# Substitutions in a minibinder against a DUF4128 domain-containing protein

Target sequence (DUF4128 domain-containing protein): MIPDISAVLSARLGQWADSQGIPVAWDNVAFEPPSGAPYLAAHDMPATPRTLDLSLTCRTFPGVYQINVVVPAGSGRSSAGALARQIAALFPEGQELAGDGFTCWVSGPPAIFAGVTTDTTYTVPVSLNYRADIVS

Starting minibinder, 79 residues: SDYEDYGKEIKEYRIRDKKGIEWIASVYELKDGRTLLYAASSDEENVIVVLLPKEFKKTKEEIIQYLKDNGFEVLEEEN

Computed backbone of the complex, before any changes:
Amino acid sequence: MIPDISAVLSARLGQWADSQGIPVAWDNVAFEPPSGAPYLAAHDMPATPRTLDLSLTCRTFPGVYQINVVVPAGSGRSSAGALARQIAALFPEGQELAGDGFTCWVSGPPAIFAGVTTDTTYTVPVSLNYRADIVS
Amino acid sequence: SDYEDYGKEIKEYRIRDKKGIEWIASVYELKDGRTLLYAASSDEENVIVVLLPKEFKKTKEEIIQYLKDNGFEVLEEEN
Repeated sequence: MIPDISAVLSARLGQWADSQGIPVAWDNVAFEPPSGAPYLAAHDMPATPRTLDLSLTCRTFPGVYQINVVVPAGSGRSSAGALARQIAALFPEGQELAGDGFTCWVSGPPAIFAGVTTDTTYTVPVSLNYRADIVS
Repeated sequence: SDYEDYGKEIKEYRIRDKKGIEWIASVYELKDGRTLLYAASSDEENVIVVLLPKEFKKTKEEIIQYLKDNGFEVLEEEN
């Protein structure tokens, strides 16, 4: 069994983003960035699964889930920082999220990275480490 | 690295955090041109993975400045 961790994390992010009226660009989904308004871009980056025991019956599925907070250039870097802090608060260390036949949890504190400035946007990456353990 | 299959490693840096712990930072170029920054601490307790936008220039100067902006001291380039 390969747990669909991305679906669980994306459901939590998407519910919050909908409540805030902020569009989300999902990986491999057509997306039109809003003109002159903030949006989020979500990325799941699974790491290599690991076997936890000598009997080869327990596997761990670690990875990183990253949310890029994208704001228009010149709209003020503090608004991106405020959104980044709210998103980090959605995924506090130890948060458990139930999936279909598995539990995923945030395995370290969320991180807010330095912003990346382009001619048109300012992007603040927010990431969290996750894992799920599957006993087969 | 747990992320080596995501792209081609183009740069590697030895860096140090504010606690004095050394890390190895690996920079990968993905097929779509985005930059993946992977860093692992020497005590193996911490891992950072950051996917940077396509417009990130990934020059030596930009990568070093980004690492510094995140609170790291860059000790040497290793590749």

The site spans several target strands and their adjoining loops. The binder's fourth strand lies across it, with Val49 and Leu51 facing target His43, Met45 and Val64, and Ile48 and Val50 facing target Phe113 and Pro125. On one flank, binder Asp2, Tyr3 and Tyr6 meet target Met45 to Ala47. On the other, binder Pro53, Glu55, Tyr66 and Asn70 meet the target loop from Ala114 to Thr118.

All structures and effects on binding are computed, not measured.

(1) Tyr3→Gln and Tyr66→Val alter both flanks. Loop residue Tyr3 covers target Met45, Pro46 and Ala47, and helix residue Tyr66 covers target Ala114 and Val116; each also hydrogen-bonds to the target backbone. The predicted call is far worse than the start. The variant cannot be placed reliably on the target, which suggests that at least one tyrosine is an anchor.

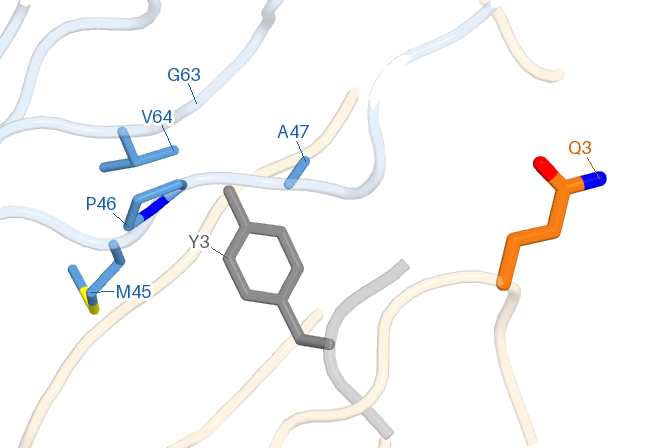
Tyr3→Gln, overlaid on the starting pose near target Met45, Pro46 and Ala47, with the old side chain gray, the new one orange and target residues blue. Each close-up shows one of several predicted models, with close polar atoms joined by dashes; some don't hold up in repeat predictions, and the text doesn't count them.

(2) Tyr6→Ile and Leu51→Ser replace two residues resting on target Met45. Tyr6 also hydrogen-bonds to the backbone of target Pro46, while Leu51 touches target His43 and bonds through its backbone to target Gln66. Modelled binding moves downward from the start. Ser51 keeps that bond and adds another to Gln66, but Ile6 has no lasting contact. The extra polar bond probably cannot repay the lost nonpolar cover.

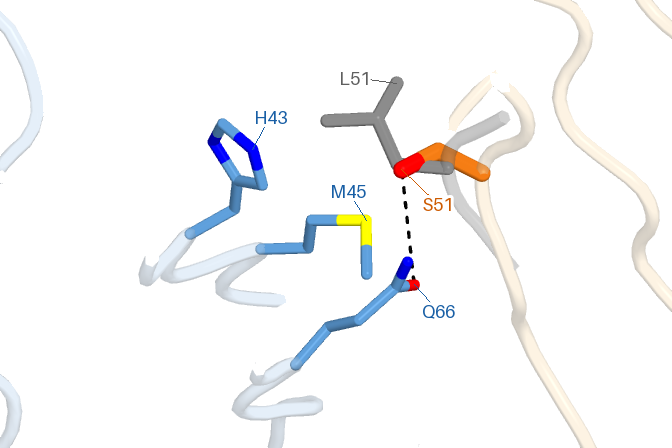
Leu51→Ser beside target His43, Met45 and Gln66.

(3) Asp2→Pro changes a loop residue lying against target Ala47, and Ser26→Glu a second-strand residue with no stable target contact. The pair is a predicted improvement on the start, and both are carried forward. Pro2 only grazes target Ala47 and Thr48, and Glu26 stays out of contact, but the backbone of binder Val47 gains a hydrogen bond to target Asn129. Proline may steady the loop, although neither substitution is tested alone.

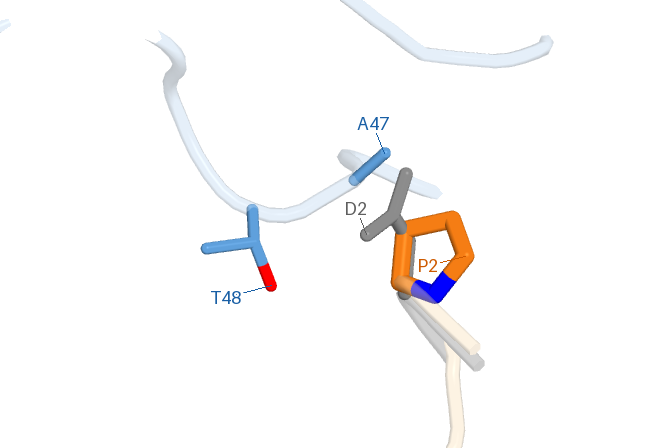
Asp2→Pro beside target Ala47 and Thr48.

(4) Leu52→Phe enlarges a loop residue that brushes target Val116, and Tyr66→His shortens the ring bonded to target Ala114. According to the prediction, this variant binds far worse than the best design so far. Phe52 and binder Phe56 settle against target Val116, but His66 loses the hydrogen bond and most of the contact, and the bond to target Asn129 disappears. Histidine may be too short to stand in for tyrosine.

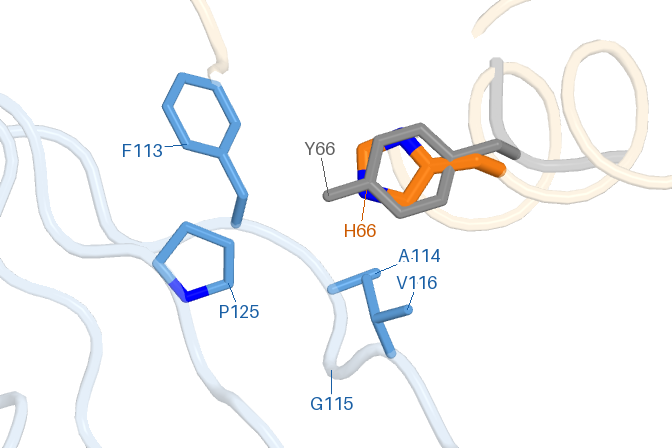
Tyr66→His beside target Phe113, Ala114 and Val116.

(5) Val49→Trp and Val50→Leu enlarge neighbors on the fourth strand. Val49 sits against target Met45 and Val64, and Val50 against target Phe113 and Pro125. With both made, predicted binding goes down sharply. Leu50 keeps its partners, but Trp49 and binder Tyr6 both lose target Met45, and the bond to target Asn129 breaks. The bulky indole plausibly disturbs a close fit.

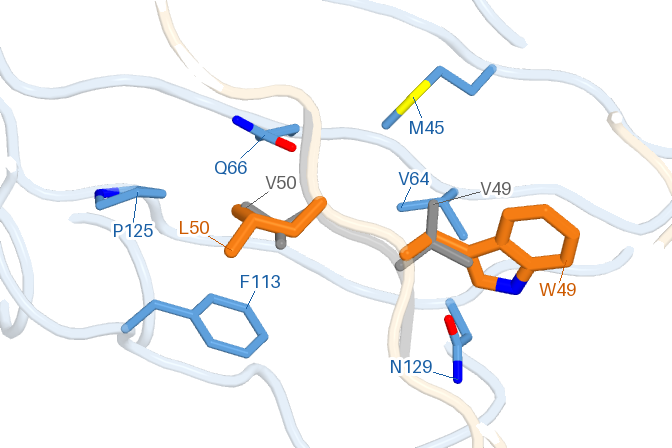
Val49→Trp and Val50→Leu among target Met45, Val64, Phe113 and Pro125.

(6) Val47→Ile alters the loop residue bonded to target Asn129, and Leu51→Phe the strand residue against target His43 and Met45. The binder is expected to grip far more loosely than the best design so far. Phe51 retains leucine's contacts, while Ile47 merely skims Asn129. The lost bond or crowding by the ring may contribute, but the contacts do not fully explain so large a drop.

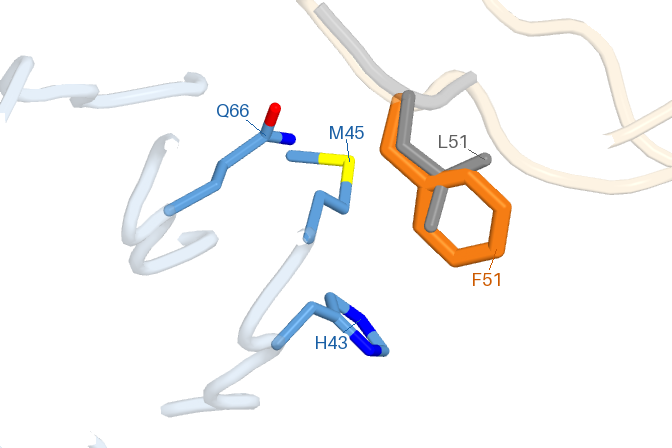
Leu51→Phe beside target His43, Met45 and Gln66.

(7) Tyr3→Leu removes the ring on target Met45 and Ala47, and Leu52→Met changes a marginal contact with target Val116. The computed verdict is worse. Met52 remains marginal, Leu3 makes no steady contact, and the bond to target Asn129 is lost. Binder Arg34 gains a salt bridge to target Asp27 and a hydrogen bond to target His43, apparently too little to offset those losses.

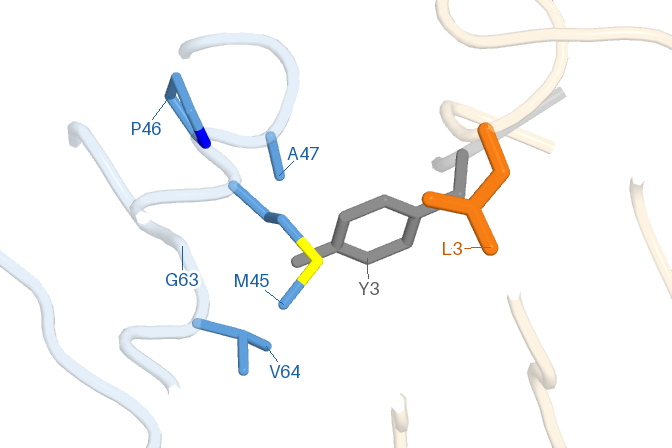
Tyr3→Leu near target Met45, Pro46 and Ala47.

(8) Val49→Phe puts a ring where valine meets target Met45 and Val64, and Tyr66→Phe removes the hydroxyl bonded to target Ala114. In the model, binding moves steeply downward. Phe49 gains a backbone hydrogen bond to target Ser127 but leaves Met45, Phe66 holds only target Val116, and the bond to target Asn129 goes. Either excess bulk at 49 or the missing hydroxyl could be responsible.

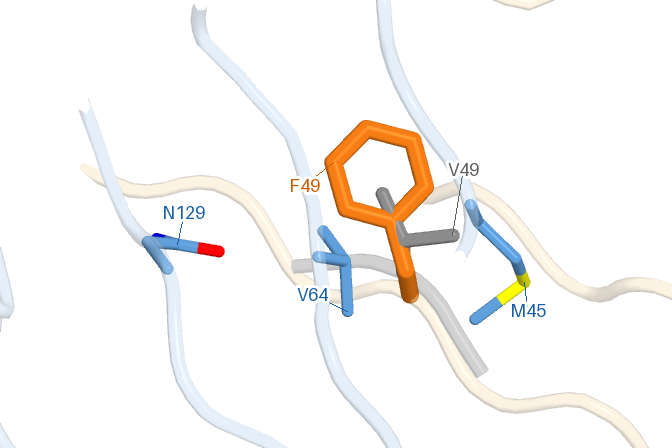
Val49→Phe near target Met45, Val64 and Asn129.

(9) Leu51→Tyr replaces the side chain on target His43 and Met45, and Tyr66→His the one on target Ala114 and Val116. The result is a large predicted regression from the best design so far. No dependable pose emerges, so new contacts cannot be read. The outcome resembles those of variants 4 and 6, consistent with histidine at 66, a ring at 51, or both fitting poorly.

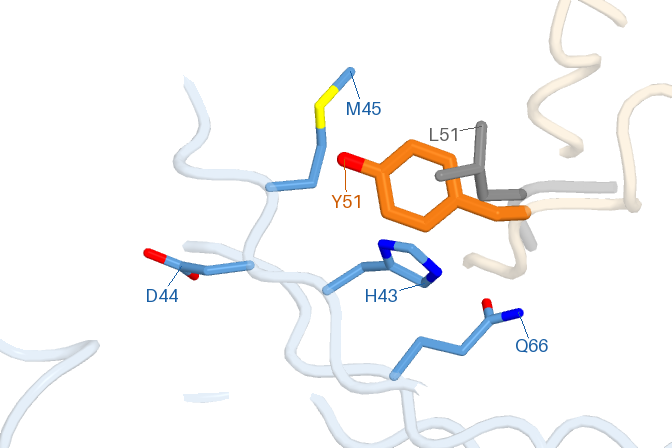
Leu51→Tyr near target His43, Asp44, Met45 and Gln66.

(10) Val49→Thr adds a hydroxyl where valine contacts target Met45 and Val64, and Tyr66→Glu adds a charge where tyrosine contacts target Ala114 and Val116. This variant is predicted to bind far worse, and its placement is uncertain. Both target patches are nonpolar, so the cost of stripping water from the new polar groups is a likely cause.

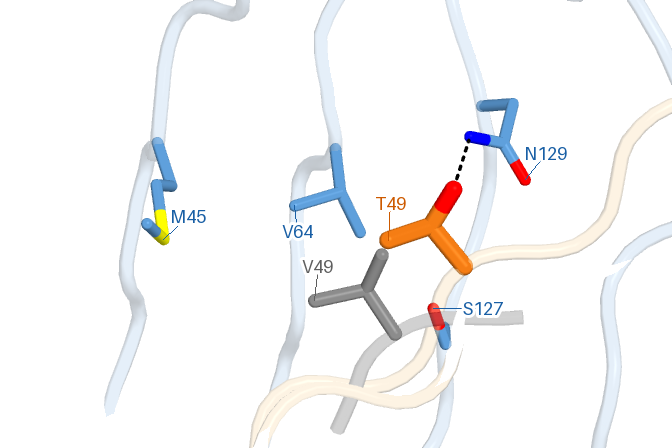
Val49→Thr near target Met45, Val64, Ser127 and Asn129.

(11) Pro2→Phe and Arg34→Tyr change peripheral residues: Pro2 lightly touches target Ala47 and Thr48, and third-strand Arg34 just reaches target His43. With these substitutions, computed binding goes down. Tyr34 lies more fully against His43, but Phe2 only brushes target Ala47, Thr48 and Arg50, and the bond to target Asn129 is lost. Extra aromatic surface at the rim seems not to compensate for what it replaces.

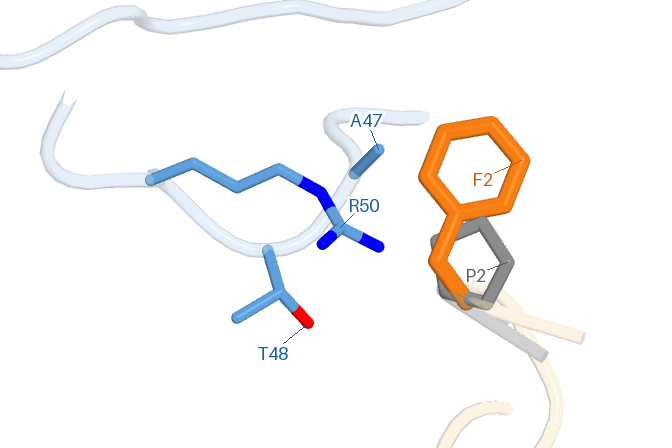
Pro2→Phe near target Ala47, Thr48 and Arg50.

(12) Leu51→Ile reshapes the side chain on target His43 and Met45, and Tyr66→Glu removes the ring on target Ala114 and Val116. The expected grip is much looser than that of the best design so far. As in variant 10, no trustworthy pose results. The shared glutamate is a reasonable suspect, since a carboxylate cannot donate a hydrogen bond as tyrosine can, but isoleucine may also contribute.

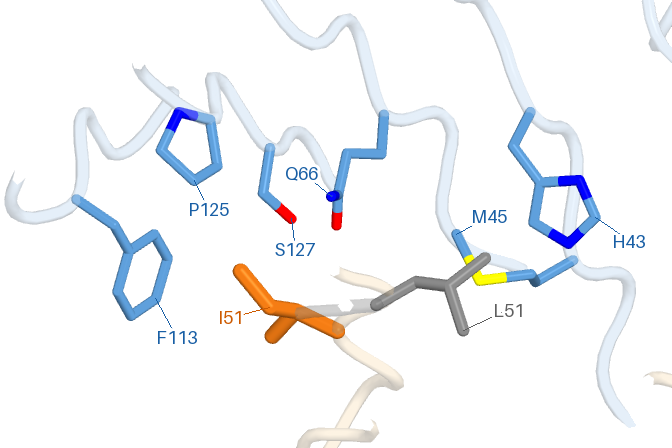
Leu51→Ile near target His43, Met45 and Gln66.

(13) Val49→Arg and Leu51→Ile change the strand residues that share target Met45 and touch target Val64 and His43, respectively. The predicted call is far worse. Arg49 keeps only Val64, Ile51 loses His43, and binder Tyr3 loses both its packing and its hydrogen bond with Met45. A long, charged side chain and altered branching probably disrupt the cluster around this methionine.

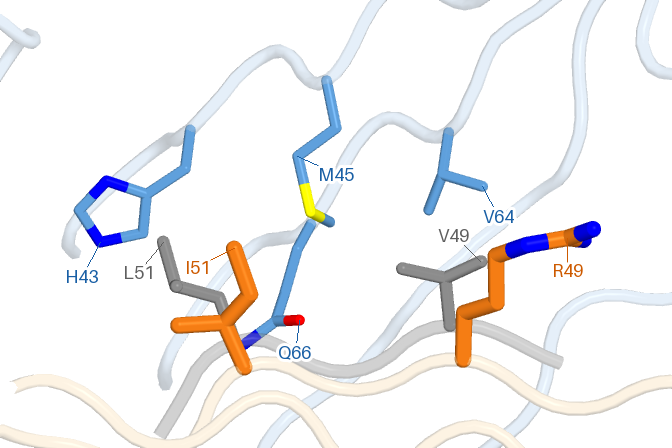
Val49→Arg and Leu51→Ile among target His43, Met45, Val64 and Gln66.

(14) Pro2→Glu replaces a light contact with target Ala47 and Thr48, and Val50→Phe enlarges the residue on target Phe113 and Pro125. Modelled binding falls far below that of the best design so far. Glu2 gains backbone hydrogen bonding to Thr48 and firmer contact with Ala47, yet Phe50 loses Pro125. A poorer central fit, perhaps with the loss of proline's rigidity, appears to outweigh gains at the edge.

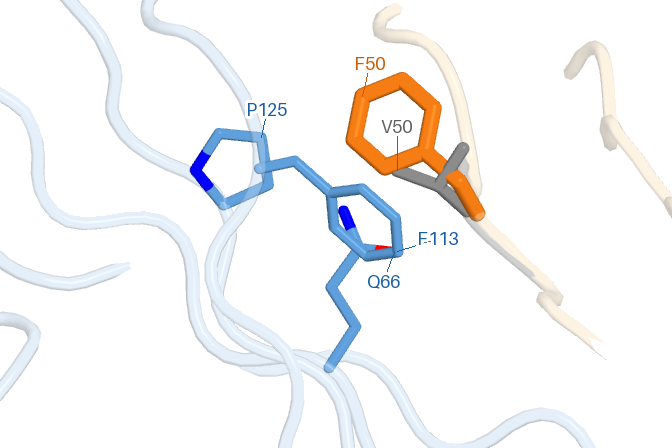
Val50→Phe beside target Gln66, Phe113 and Pro125.

(15) Ile48→Glu and Asn70→Leu alter strand and helix residues that both touch target Phe113. Asn70 also contacts target Ala114 and hydrogen-bonds to its backbone. The pair registers as a large predicted regression. Both new residues still reach Phe113, but the links from position 70 to Ala114 and from Val47 to target Asn129 vanish. Leucine's side chain cannot hydrogen-bond, and glutamate likely suits an aromatic surface poorly.

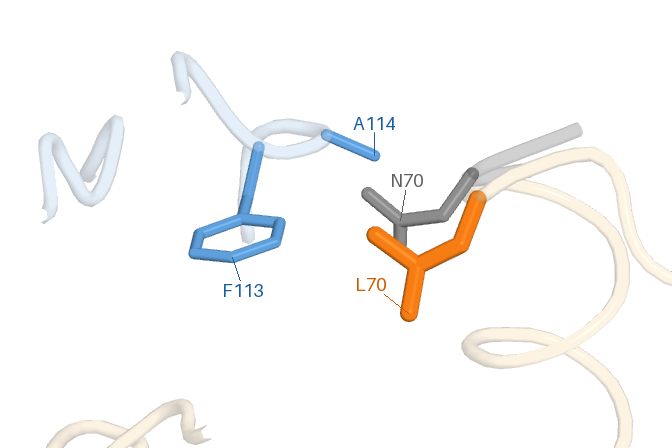
Asn70→Leu beside target Phe113 and Ala114.

(16) Lys58→Pro and Glu78→Leu change loop residues with no persistent target contact. According to the prediction, the variant binds better than the best design so far, and both substitutions are kept. Neither new residue engages the target, but binder Pro53 now meets target Thr123 and binder Phe56 meets target Val116. Proline may organize that loop. However, both contacts also appear in variant 8, so they alone do not explain the gain.

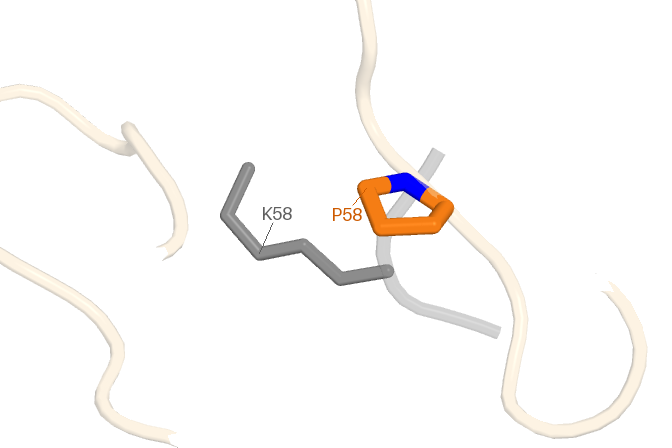
Lys58→Pro, with no target residue near enough to be drawn.

(17) Val47→Pro changes the residue whose backbone bonds to target Asn129, and Ile48→Leu its neighbor on target Phe113. The binder is expected to grip more tightly than the best design so far, and both are retained. Pro47 preserves the bond, while Leu48 only skims target Ala111 and Phe113. Binder Asn46 now hydrogen-bonds to target Ser107 and rests against target Asn129. Proline may hold the loop in a favorable shape, although its effect cannot be separated from leucine's.

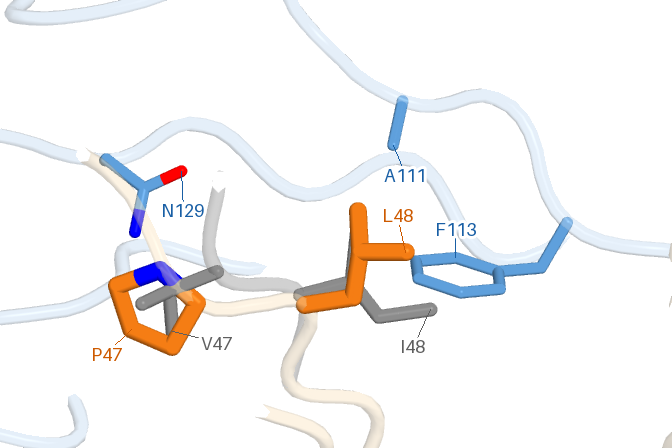
Val47→Pro and Ile48→Leu near target Ala111, Phe113 and Asn129.

The best design overall is variant 17, which carries Asp2→Pro, Ser26→Glu, Val47→Pro, Ile48→Leu, Lys58→Pro and Glu78→Leu. It is predicted to bind far better than the start, and its interface is modelled with confidence.

Final sequence: SPYEDYGKEIKEYRIRDKKGIEWIAEVYELKDGRTLLYAASSDEENPLVVLLPKEFKPTKEEIIQYLKDNGFEVLEELN

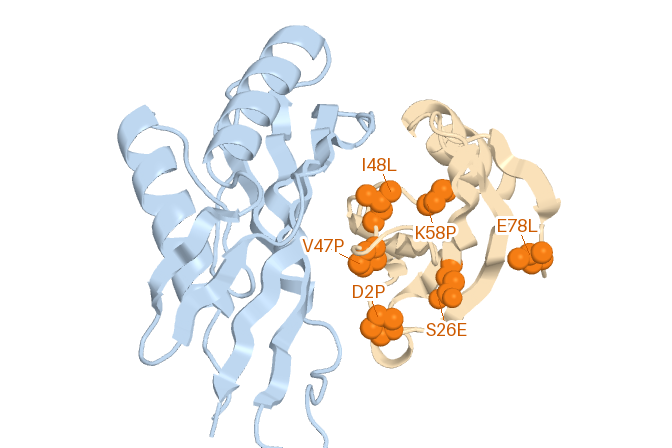
The final complex, with the target pale blue, the binder pale orange and side chains that differ from the start as orange spheres.

Against this target, the predictions favor a central binder strand with modestly sized aliphatic side chains: Val49 on target Met45 and Val64, Val50 on target Phe113 and Pro125, and Leu51 on target His43 and Met45. The binder backbone at positions 47, 49 and 51 adds hydrogen bonds to target Asn129, Ser127 and Gln66, respectively.

On the flanks, they favor side chains that both cover nonpolar surface and hydrogen-bond to the target backbone: Tyr3 and Tyr6 at target Met45 and Pro46, and Tyr66 and Asn70 at target Ala114. Binder Asn46, Pro53, Glu55 and Phe56 extend the interface. Every predicted gain leaves these residues intact and includes a loop proline, at position 2, 47 or 58, which suggests that stiffening the loops around existing contacts helps.

The predictions disfavor aromatic, polar or charged residues at 49, larger residues at 50, and rings, serine or isoleucine at 51. They also disfavor replacing the flanking tyrosines, or combining a charge at 48 with the loss of Asn70. Because all substitutions come in pairs, these preferences are inferred, and they are best supported at positions 49, 51 and 66, where several different replacements all accompany weaker predicted binding.